# Designing a minibinder against a Burkholderiales LprI-like protein

The surface covered by the binder was mostly helical, with an acidic patch, an arginine-rich polar stretch, a small nonpolar patch and an adjoining loop. It belonged to a lysozyme inhibitor LprI-like N-terminal domain-containing protein from Burkholderiales, and the 81-residue minibinder met it mainly through its first two helices. All structures and binding effects here were computed, and would need experiments to confirm them.

Target sequence: MSGFYRAAAMIAACVLGVSNALAQTPAASGATVPVCDHTCLHALNQQMSQLYRAELARTQGTIGERRLIHAQNLWRRYTNADCMFRLGPQRTGGPDWVTQEDSCLAAHVQRRITALQGFDDCRRHGDCPAIGPVWGGGAP

Starting binder: MTAWDRASERNRYLFELLLAILMSDPDDPEANIDDVRIFAEQIGLPTEGVSDEAKRALVERLKANADDPAVAFQLLLDVFQ

A model of the two together, with the target as the first chain:
Amino acid sequence: MSGFYRAAAMIAACVLGVSNALAQTPAASGATVPVCDHTCLHALNQQMSQLYRAELARTQGTIGERRLIHAQNLWRRYTNADCMFRLGPQRTGGPDWVTQEDSCLAAHVQRRITALQGFDDCRRHGDCPAIGPVWGGGAP
Amino acid sequence: MTAWDRASERNRYLFELLLAILMSDPDDPEANIDDVRIFAEQIGLPTEGVSDEAKRALVERLKANADDPAVAFQLLLDVFQ
């Protein structure tokens, strides 16, 4: 786990790279949206990891902590399996395989970021149950 | 220069995610067999002929070496290459 925290600096670098790609997005020119490469994917994962660690800290010492760890592990496994099902192993793929895999993973991470951001809703409204599925029940 | 130092940035990143999955609580050893297979497939290693027993043993060695990714990565390569 220690390597994930050191990669926080890489989030800033990928955000800058994403900003450059977003500056090239079709809103200004009609050009195609730049593909999220491995650097961009890495930064999305660091953003997700920061949100996940923050939620772990807020749930520390409760059953919510264990449930969140379990849910995140299942999500990671699901994400890897889903992209492997869609694309097959790299050895059998074509020249676009790495780009396609990175894009598949990035889409999953973006959706997970949204979900992790949403687990705060009950806290902002002051209505969290002491134990319960509120943050688990907000799934898409 | 280790295999880890020669690995692409993408493959090092994916391997660090694998280690995070394996070190996660609660422990799920049978699911971890699939985790290592999928990682090998993600980086283009052949997975045919690698037994579940070999993968199970690999999982335990990866966990024991999770703080040293260069050592852990070589252990994985020794199994699939």
């Amino acid at each position: 786990m220690s390597g994930f925290y050191r990669a926080a600096a890489m989030i800033a670098a990928c955000v800058l790279g994403v900003s450059n790609a977003l500056a090239q997005t079709p809103a200004a020119s009609g050009a195609t949206v730049p593909v999220c490469d491995h650097t961009c994917l890495h930064a999305l994962n660091q953003q997700m990891s920061q949100l996940y660690r923050a939620e772990l800290a807020r749930t520390q010492g409760t059953i919510g902590e264990r449930r969140l760890i379990h849910a995140q592990n299942l999500w990671r496994r699901y994400t890897n399996a889903d992209c492997m099902f869609r694309l097959g192993p790299q050895r059998t793929g074509g020249p676009d395989w790495v780009t396609q895999e990175d894009s598949c993973l990035a889409a999953h991470v973006q959706r997970r970021i949204t979900a992790l951001q949403g687990f705060d809703d009950c806290r902002r409204h002051g209505d969290c149950p002491a134990i319960g599925p509120v943050w688990g029940g907000g799934a898409p | 220069m280790t295999a880890w130092d020669r690995a692409s940035e993408r493959n090092r990143y994916l391997f660090e995610l694998l280690l995070a999955i394996l070190m996660s609580d609660p422990d799920d050893p049978e699911a971890n067999i699939d985790d290592v297979r999928i990682f090998a497939e993600q980086i283009g290693l052949p997975t045919e002929g690698v037994s579940d027993e070999a993968k199970r043993a690999l999982v335990e060695r990866l966990k024991a070496n999770a703080d040293d990714p260069a050592v852990a990565f070589q252990l994985l390569l020794d199994v699939f290459q």

Each mutant was made from and compared with the current lead, initially the starting binder. Substitutions were carried forward only when a mutant became the lead.

## 1. E16Q and E48Q

Binder E16, in helix 1, had no stable target contact, while loop residue E48 formed a salt bridge with target R91. Predicted affinity was essentially unchanged. Neither glutamine engaged the target, and binder P26 gained contact with target H70. The bridge to R91 appeared dispensable.

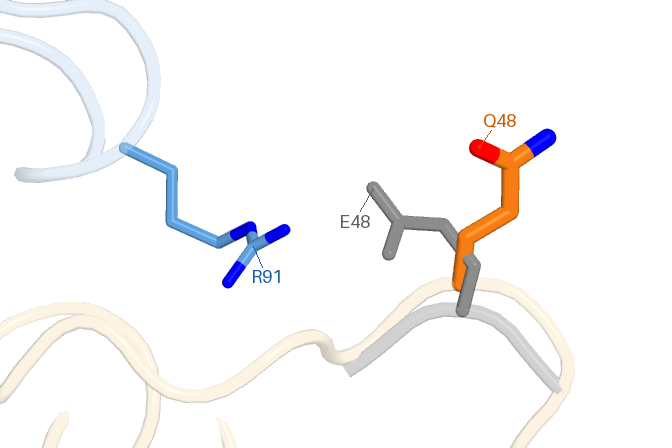
E48Q beside target R91, with the old side chain gray, the new one orange and target residues blue. The close-ups each come from a single predicted structure, whose polar contacts are dashed; the description keeps to bonds found in a majority of the models.

## 2. L17Q

Binder L17, in helix 1, only grazed target N45. Predicted affinity rose sharply, and this mutant became the current lead. Q17 hydrogen-bonded to target R76, although binder Y13 lost its packing against target L41 and H42, and binder N32 its hydrogen bond to target R77. An amide probably suited these polar surroundings better than leucine, whose side chain cannot hydrogen-bond.

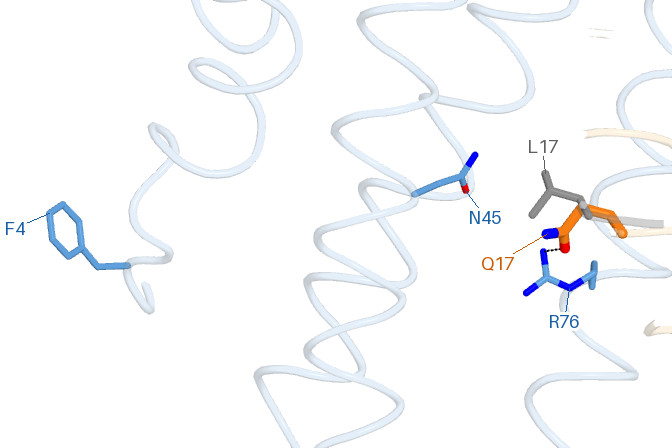
L17Q with target F4, N45 and R76.

## 3. E9D

In helix 1, binder E9 made marginal contact with target H38. Shortening it left predicted affinity about the same. D9 kept both the charge and the faint contact, consistent with a peripheral position.

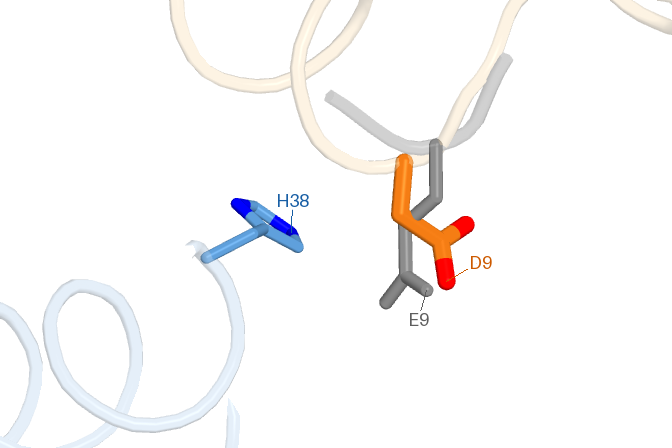
E9D beside target H38.

## 4. E9D and L45I

E9D, near target H38, was paired with a substitution at binder L45, a loop residue that brushed target R91. Predicted affinity fell. D9 still grazed H38, but I45 had no lasting contact, and binder R10 lost a salt bridge to target E101. Since E9D alone was neutral, the likely cause was isoleucine, whose branching near the backbone may have disturbed the loop.

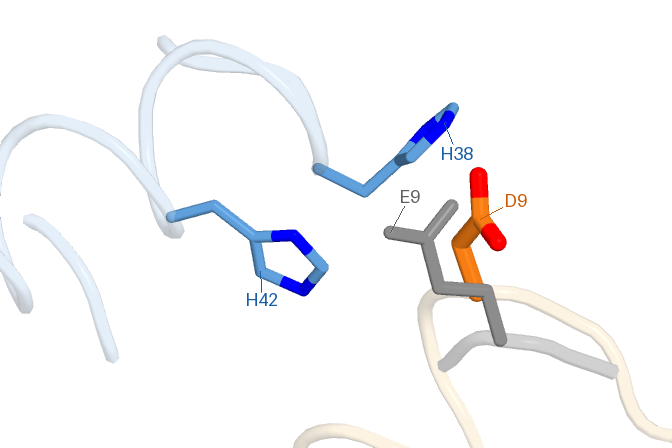
E9D with target H38 and H42.

## 5. R10M and P26I

Binder R10, in helix 1, lay against target H38 and V98 and formed salt bridges with target E101 and D102. Binder loop residue P26 rested on target H70. Predicted affinity was far lower, and the mutant could not be placed reliably on the target. Removing the positive charge facing the acidic patch was a plausible cause, though P26I may also have contributed.

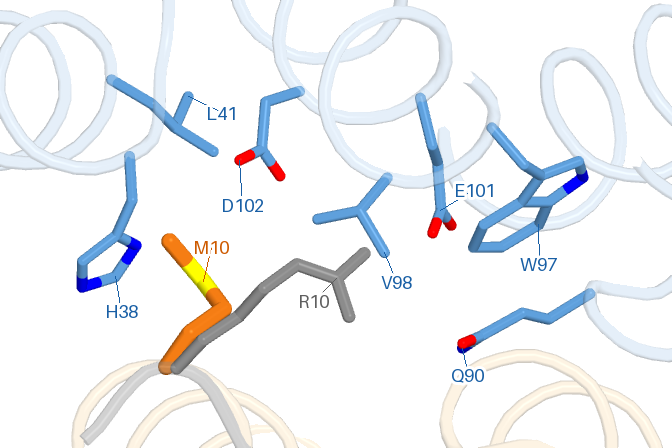
R10M, overlaid on the earlier design's pose, with target residues including H38, V98, E101 and D102.

## 6. D35Y

Binder D35, in helix 2, formed a salt bridge with target R77. With tyrosine there, predicted affinity decreased steeply. No dependable binding arrangement emerged, so the new contacts were unknown. A bulky, neutral ring may have fitted poorly beside the arginine.

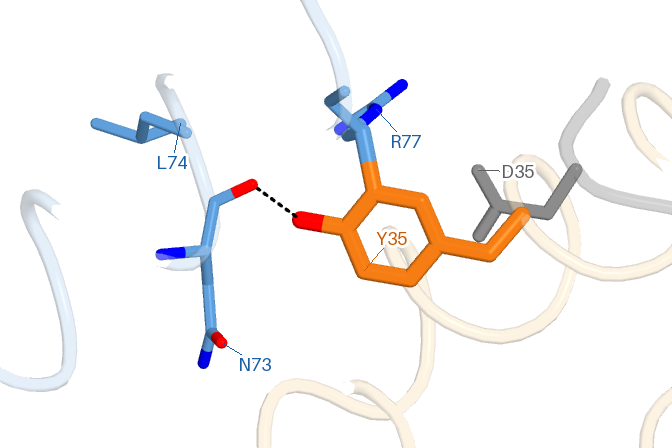
D35Y with target N73, L74 and R77.

## 7. D35N

The same aspartate, paired with target R77, was changed to the similarly sized asparagine. Predicted affinity was much lower. N35 lay against R77 without a salt bridge, and binder Q17 gained packing against target R76. In this lead, a side chain of that size apparently needed a negative charge to sit favorably beside R77.

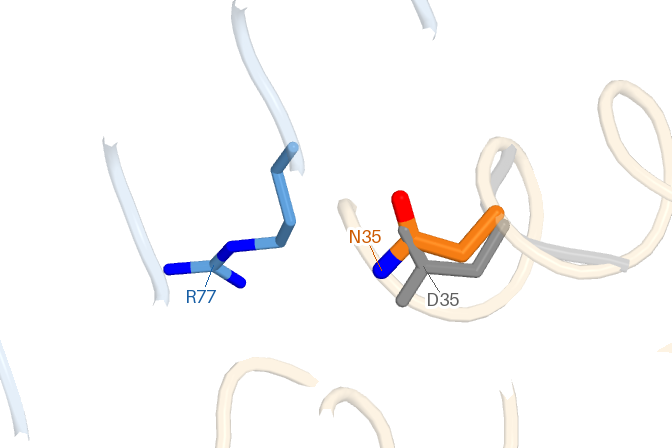
D35N beside target R77.

## 8. N32L and L45H

Binder N32, in helix 2, lightly touched target R77, and binder L45 did the same at target R91. Predicted affinity fell markedly. Both new residues kept those faint contacts, while binder S24 lost packing against target N73. These small changes did not explain so large a decrease.

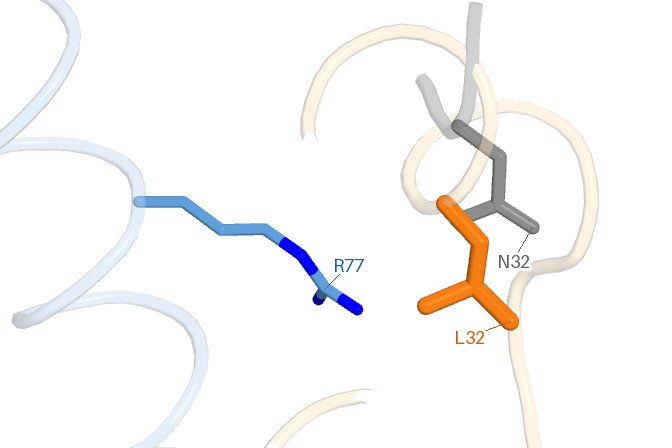
N32L beside target R77.

## 9. Q42R and L77F

Binder Q42, in helix 2, hydrogen-bonded to target N80 and E101 and had a backbone hydrogen bond with target Q90. Binder L77, in helix 4, had no stable target contact. Predicted affinity increased, and both substitutions entered the current lead.

R42 kept the bonds to N80 and Q90, packed against target W97 and E101, and formed a salt bridge with E101. Binder F77 stayed off the interface. Binder R10, Y13 and D25 gained packing against target D102, H42 and R77 respectively, while binder S24 lost packing against target N73. Arginine's reach and charge probably suited the aromatic and acidic site, but neither substitution was tested alone.

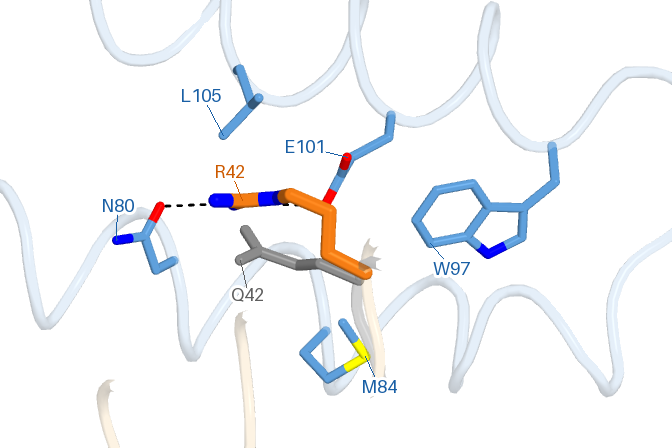
Q42R with target N80, M84, W97, E101 and L105.

## 10. E9D

In the new lead, binder E9 still only skimmed target H38. Predicted affinity held steady with aspartate. D9 made the same marginal contact, again suggesting that side-chain length mattered little here.

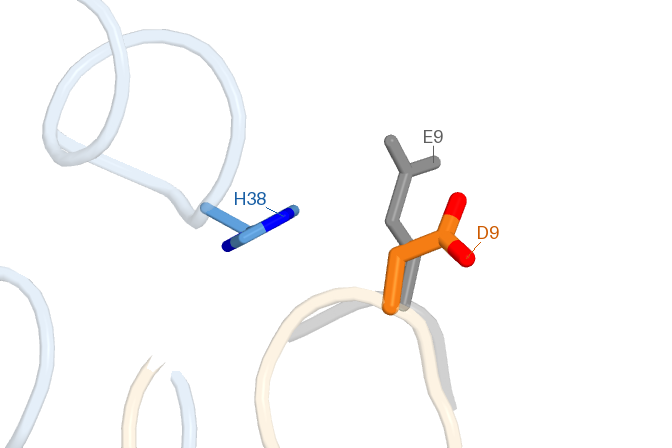
E9D next to target H38.

## 11. D28I and N32H

Binder loop residue D28 grazed target R77, to which binder N32 was hydrogen-bonded in this lead. Predicted affinity decreased. I28 packed against R77, but H32 scarcely reached it. Binder D25 also lost its packing there, and binder R42 its backbone bond to target Q90. Less negative charge around R77 may have hurt, though the two substitutions' effects could not be separated.

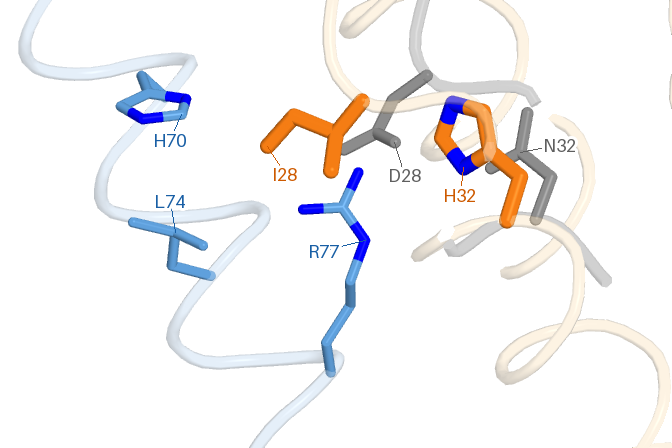
D28I and N32H with target H70, L74 and R77.

## 12. Q17N and D35G

Binder Q17 hydrogen-bonded to target R76, while binder D35 packed against target R77 and formed a salt bridge with it. Predicted affinity stayed about level. Neither new residue held a target contact, and binder D25 lost its packing and salt bridge with R77.

The contacts did not explain this tolerance. Perhaps polarity mattered more at position 17 than a particular bond, and glycine at 35 avoided placing a neutral side chain against R77. The lead had also changed since D35Y and D35N.

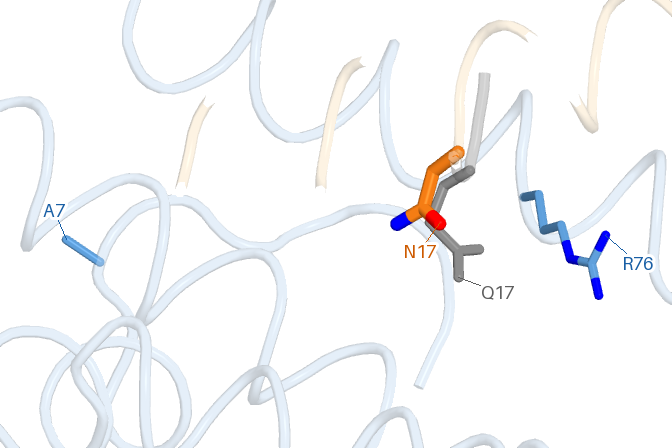
Q17N with target A7 and R76.

## 13. I21G and P29E

Binder I21, in helix 1, rested against target R76 and R77, whereas binder loop residue P29 had no steady partner. There was no appreciable change in predicted affinity. G21 only grazed target N73, R76 and R77, and E29 remained unengaged. Binder D35 gained a salt bridge to R76, possibly offsetting the loss of binder Q17's hydrogen bond, D25's packing and R42's backbone bond.

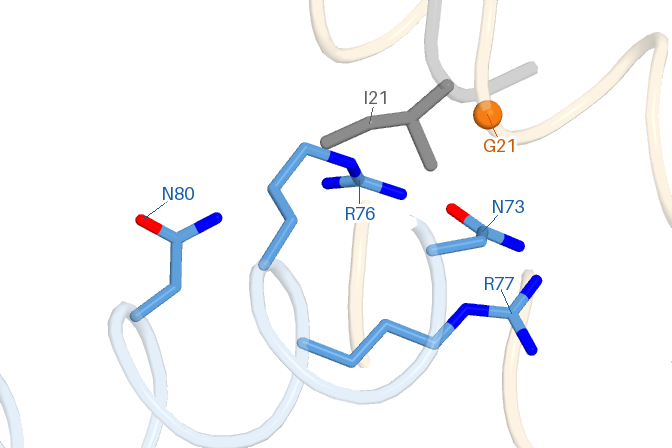
I21G with target N73, R76, R77 and N80.

## 14. E9K and A20D

Both positions lay in binder helix 1, with E9 brushing target H38 and A20 making no stable contact. Predicted affinity was much the same. K9 still brushed H38 and D20 found no partner, so both new charges probably lay too far out to matter.

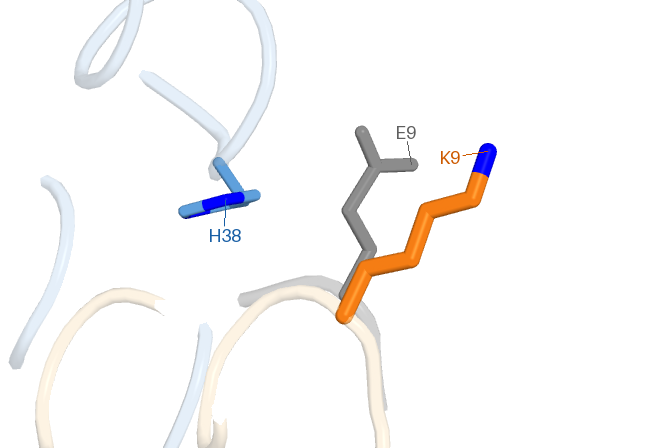
E9K beside target H38.

## 15. E9N and I38F

Binder E9 grazed target H38, while binder I38, in helix 2, nestled against target N80, A81 and M84. Predicted affinity fell steeply. N9 made no stable contact, and F38 kept A81 and M84 but lost N80. Binder R10 and D25 lost some packing, and Q17 its hydrogen bond. Given the earlier tolerance at position 9, the likelier cause was a ring too bulky for this small patch, although I38F was not tested alone.

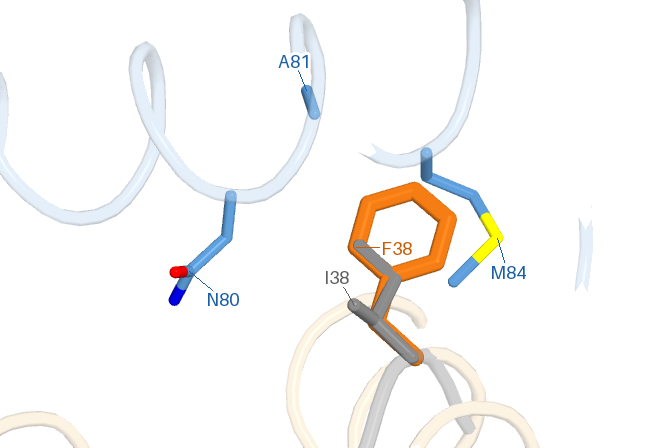
I38F with target N80, A81 and M84.

## 16. Q74E

Binder Q74, in helix 4, had no persistent target contact. Adding a negative charge left predicted affinity roughly unchanged. E74 was likewise unengaged, presumably too distant to affect the interface.

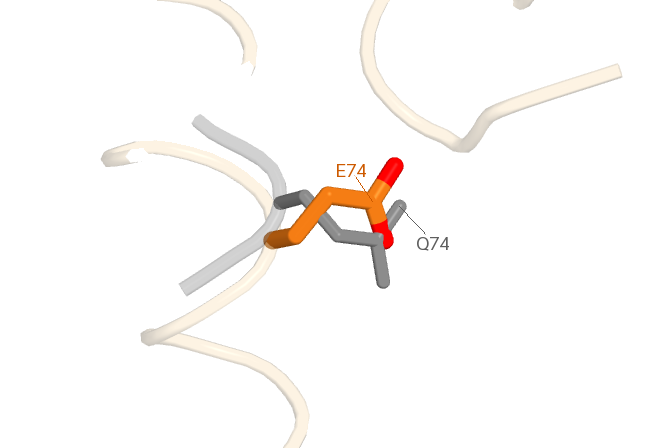
Q74E, with no target residue near enough to be drawn.

## 17. I21L and N32G

Binder I21 lay against target R76 and R77, and binder N32 hydrogen-bonded to R77. Predicted affinity was higher, making this mutant the current lead. L21 kept both arginine contacts and also packed against target N73, while G32 made no stable contact. Leucine's shape may have fitted the nonpolar stems of these side chains better, though glycine could also have contributed.

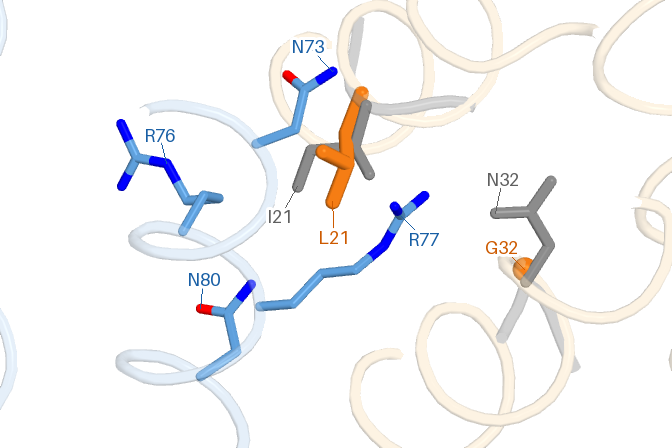
I21L and N32G with target N73, R76, R77 and N80.

## 18. R10L and R42K

Binder R10 packed against target H38, V98 and D102, with salt bridges to E101 and D102. Binder R42 hydrogen-bonded to target N80, lay against W97 and paired with E101. A large decrease in predicted affinity followed.

L10 packed against target H38, W97, V98 and E101 but could form no salt bridges. K42 kept W97 and the E101 bridge, adding target M84 and a backbone bond to Q90, but lost the N80 bond. Binder Y13 rearranged its contacts, and binder I38 lost target N80 and A81. Packing apparently could not replace the arginines' polar interactions, though each substitution's share was unknown.

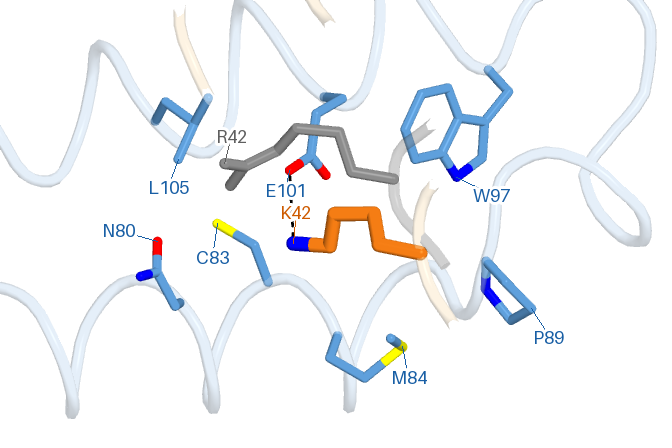
R42K with target residues including N80, M84, W97 and E101.

## 19. E41I and P46I

Binder E41, in helix 2, packed against target M84 and P89 and shared a backbone-to-backbone hydrogen bond with target Q90. Binder loop residue P46 rested on target R91. Predicted affinity was far lower. The isoleucines preserved all these contacts, and only binder I38's packing against M84 was lost. That hardly explained the size of the effect, so lost charge or loop rigidity may have mattered.

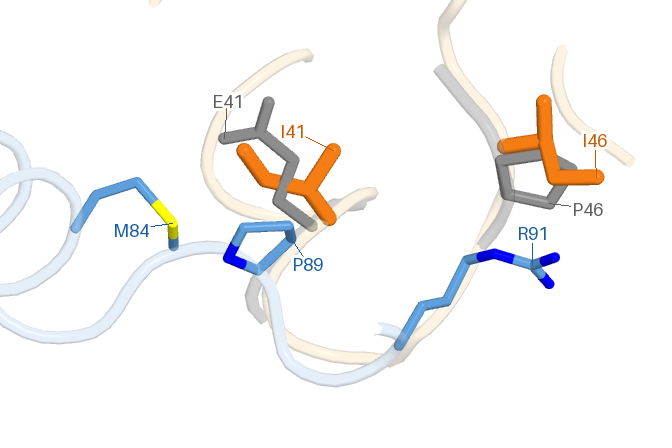
E41I and P46I with target M84, P89 and R91.

## The final design and what the target favored

The best design was mutant 17, carrying L17Q, I21L, N32G, Q42R and L77F. Its predicted affinity was far higher than the starting binder's, and its interface was modelled with confidence.

Final binder: MTAWDRASERNRYLFEQLLALLMSDPDDPEAGIDDVRIFAERIGLPTEGVSDEAKRALVERLKANADDPAVAFQLLFDVFQ

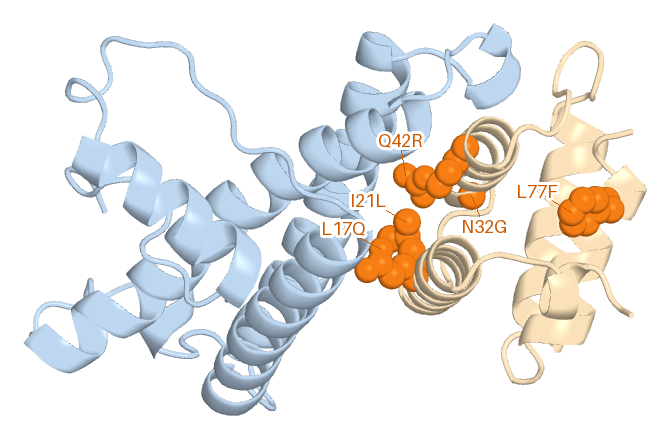
The final complex, with the target pale blue, the binder pale orange and side chains differing from the start as orange spheres.

The predictions favored arginines at binder positions 10 and 42, facing the acidic patch at target E101 and D102. Near target N73, R76 and R77, they favored a polar amide at binder position 17, the only gain traced to a single substitution, and leucine at 21 together with glycine at 32. Aspartate at 35 fared much better than asparagine or tyrosine, although glycine was tolerated alongside Q17N. Isoleucine at 38 suited the patch around target A81 and M84. Binder Y13, S24, D25 and A31 also made contacts but were never varied.

Binder positions 9, 16, 20, 29, 48 and 74 tolerated changes in charge. On the evidence of paired substitutions, the predictions favored avoiding nonpolar residues at 10 and an aromatic ring at 38, and leaving binder D28, E41, L45 and P46 intact.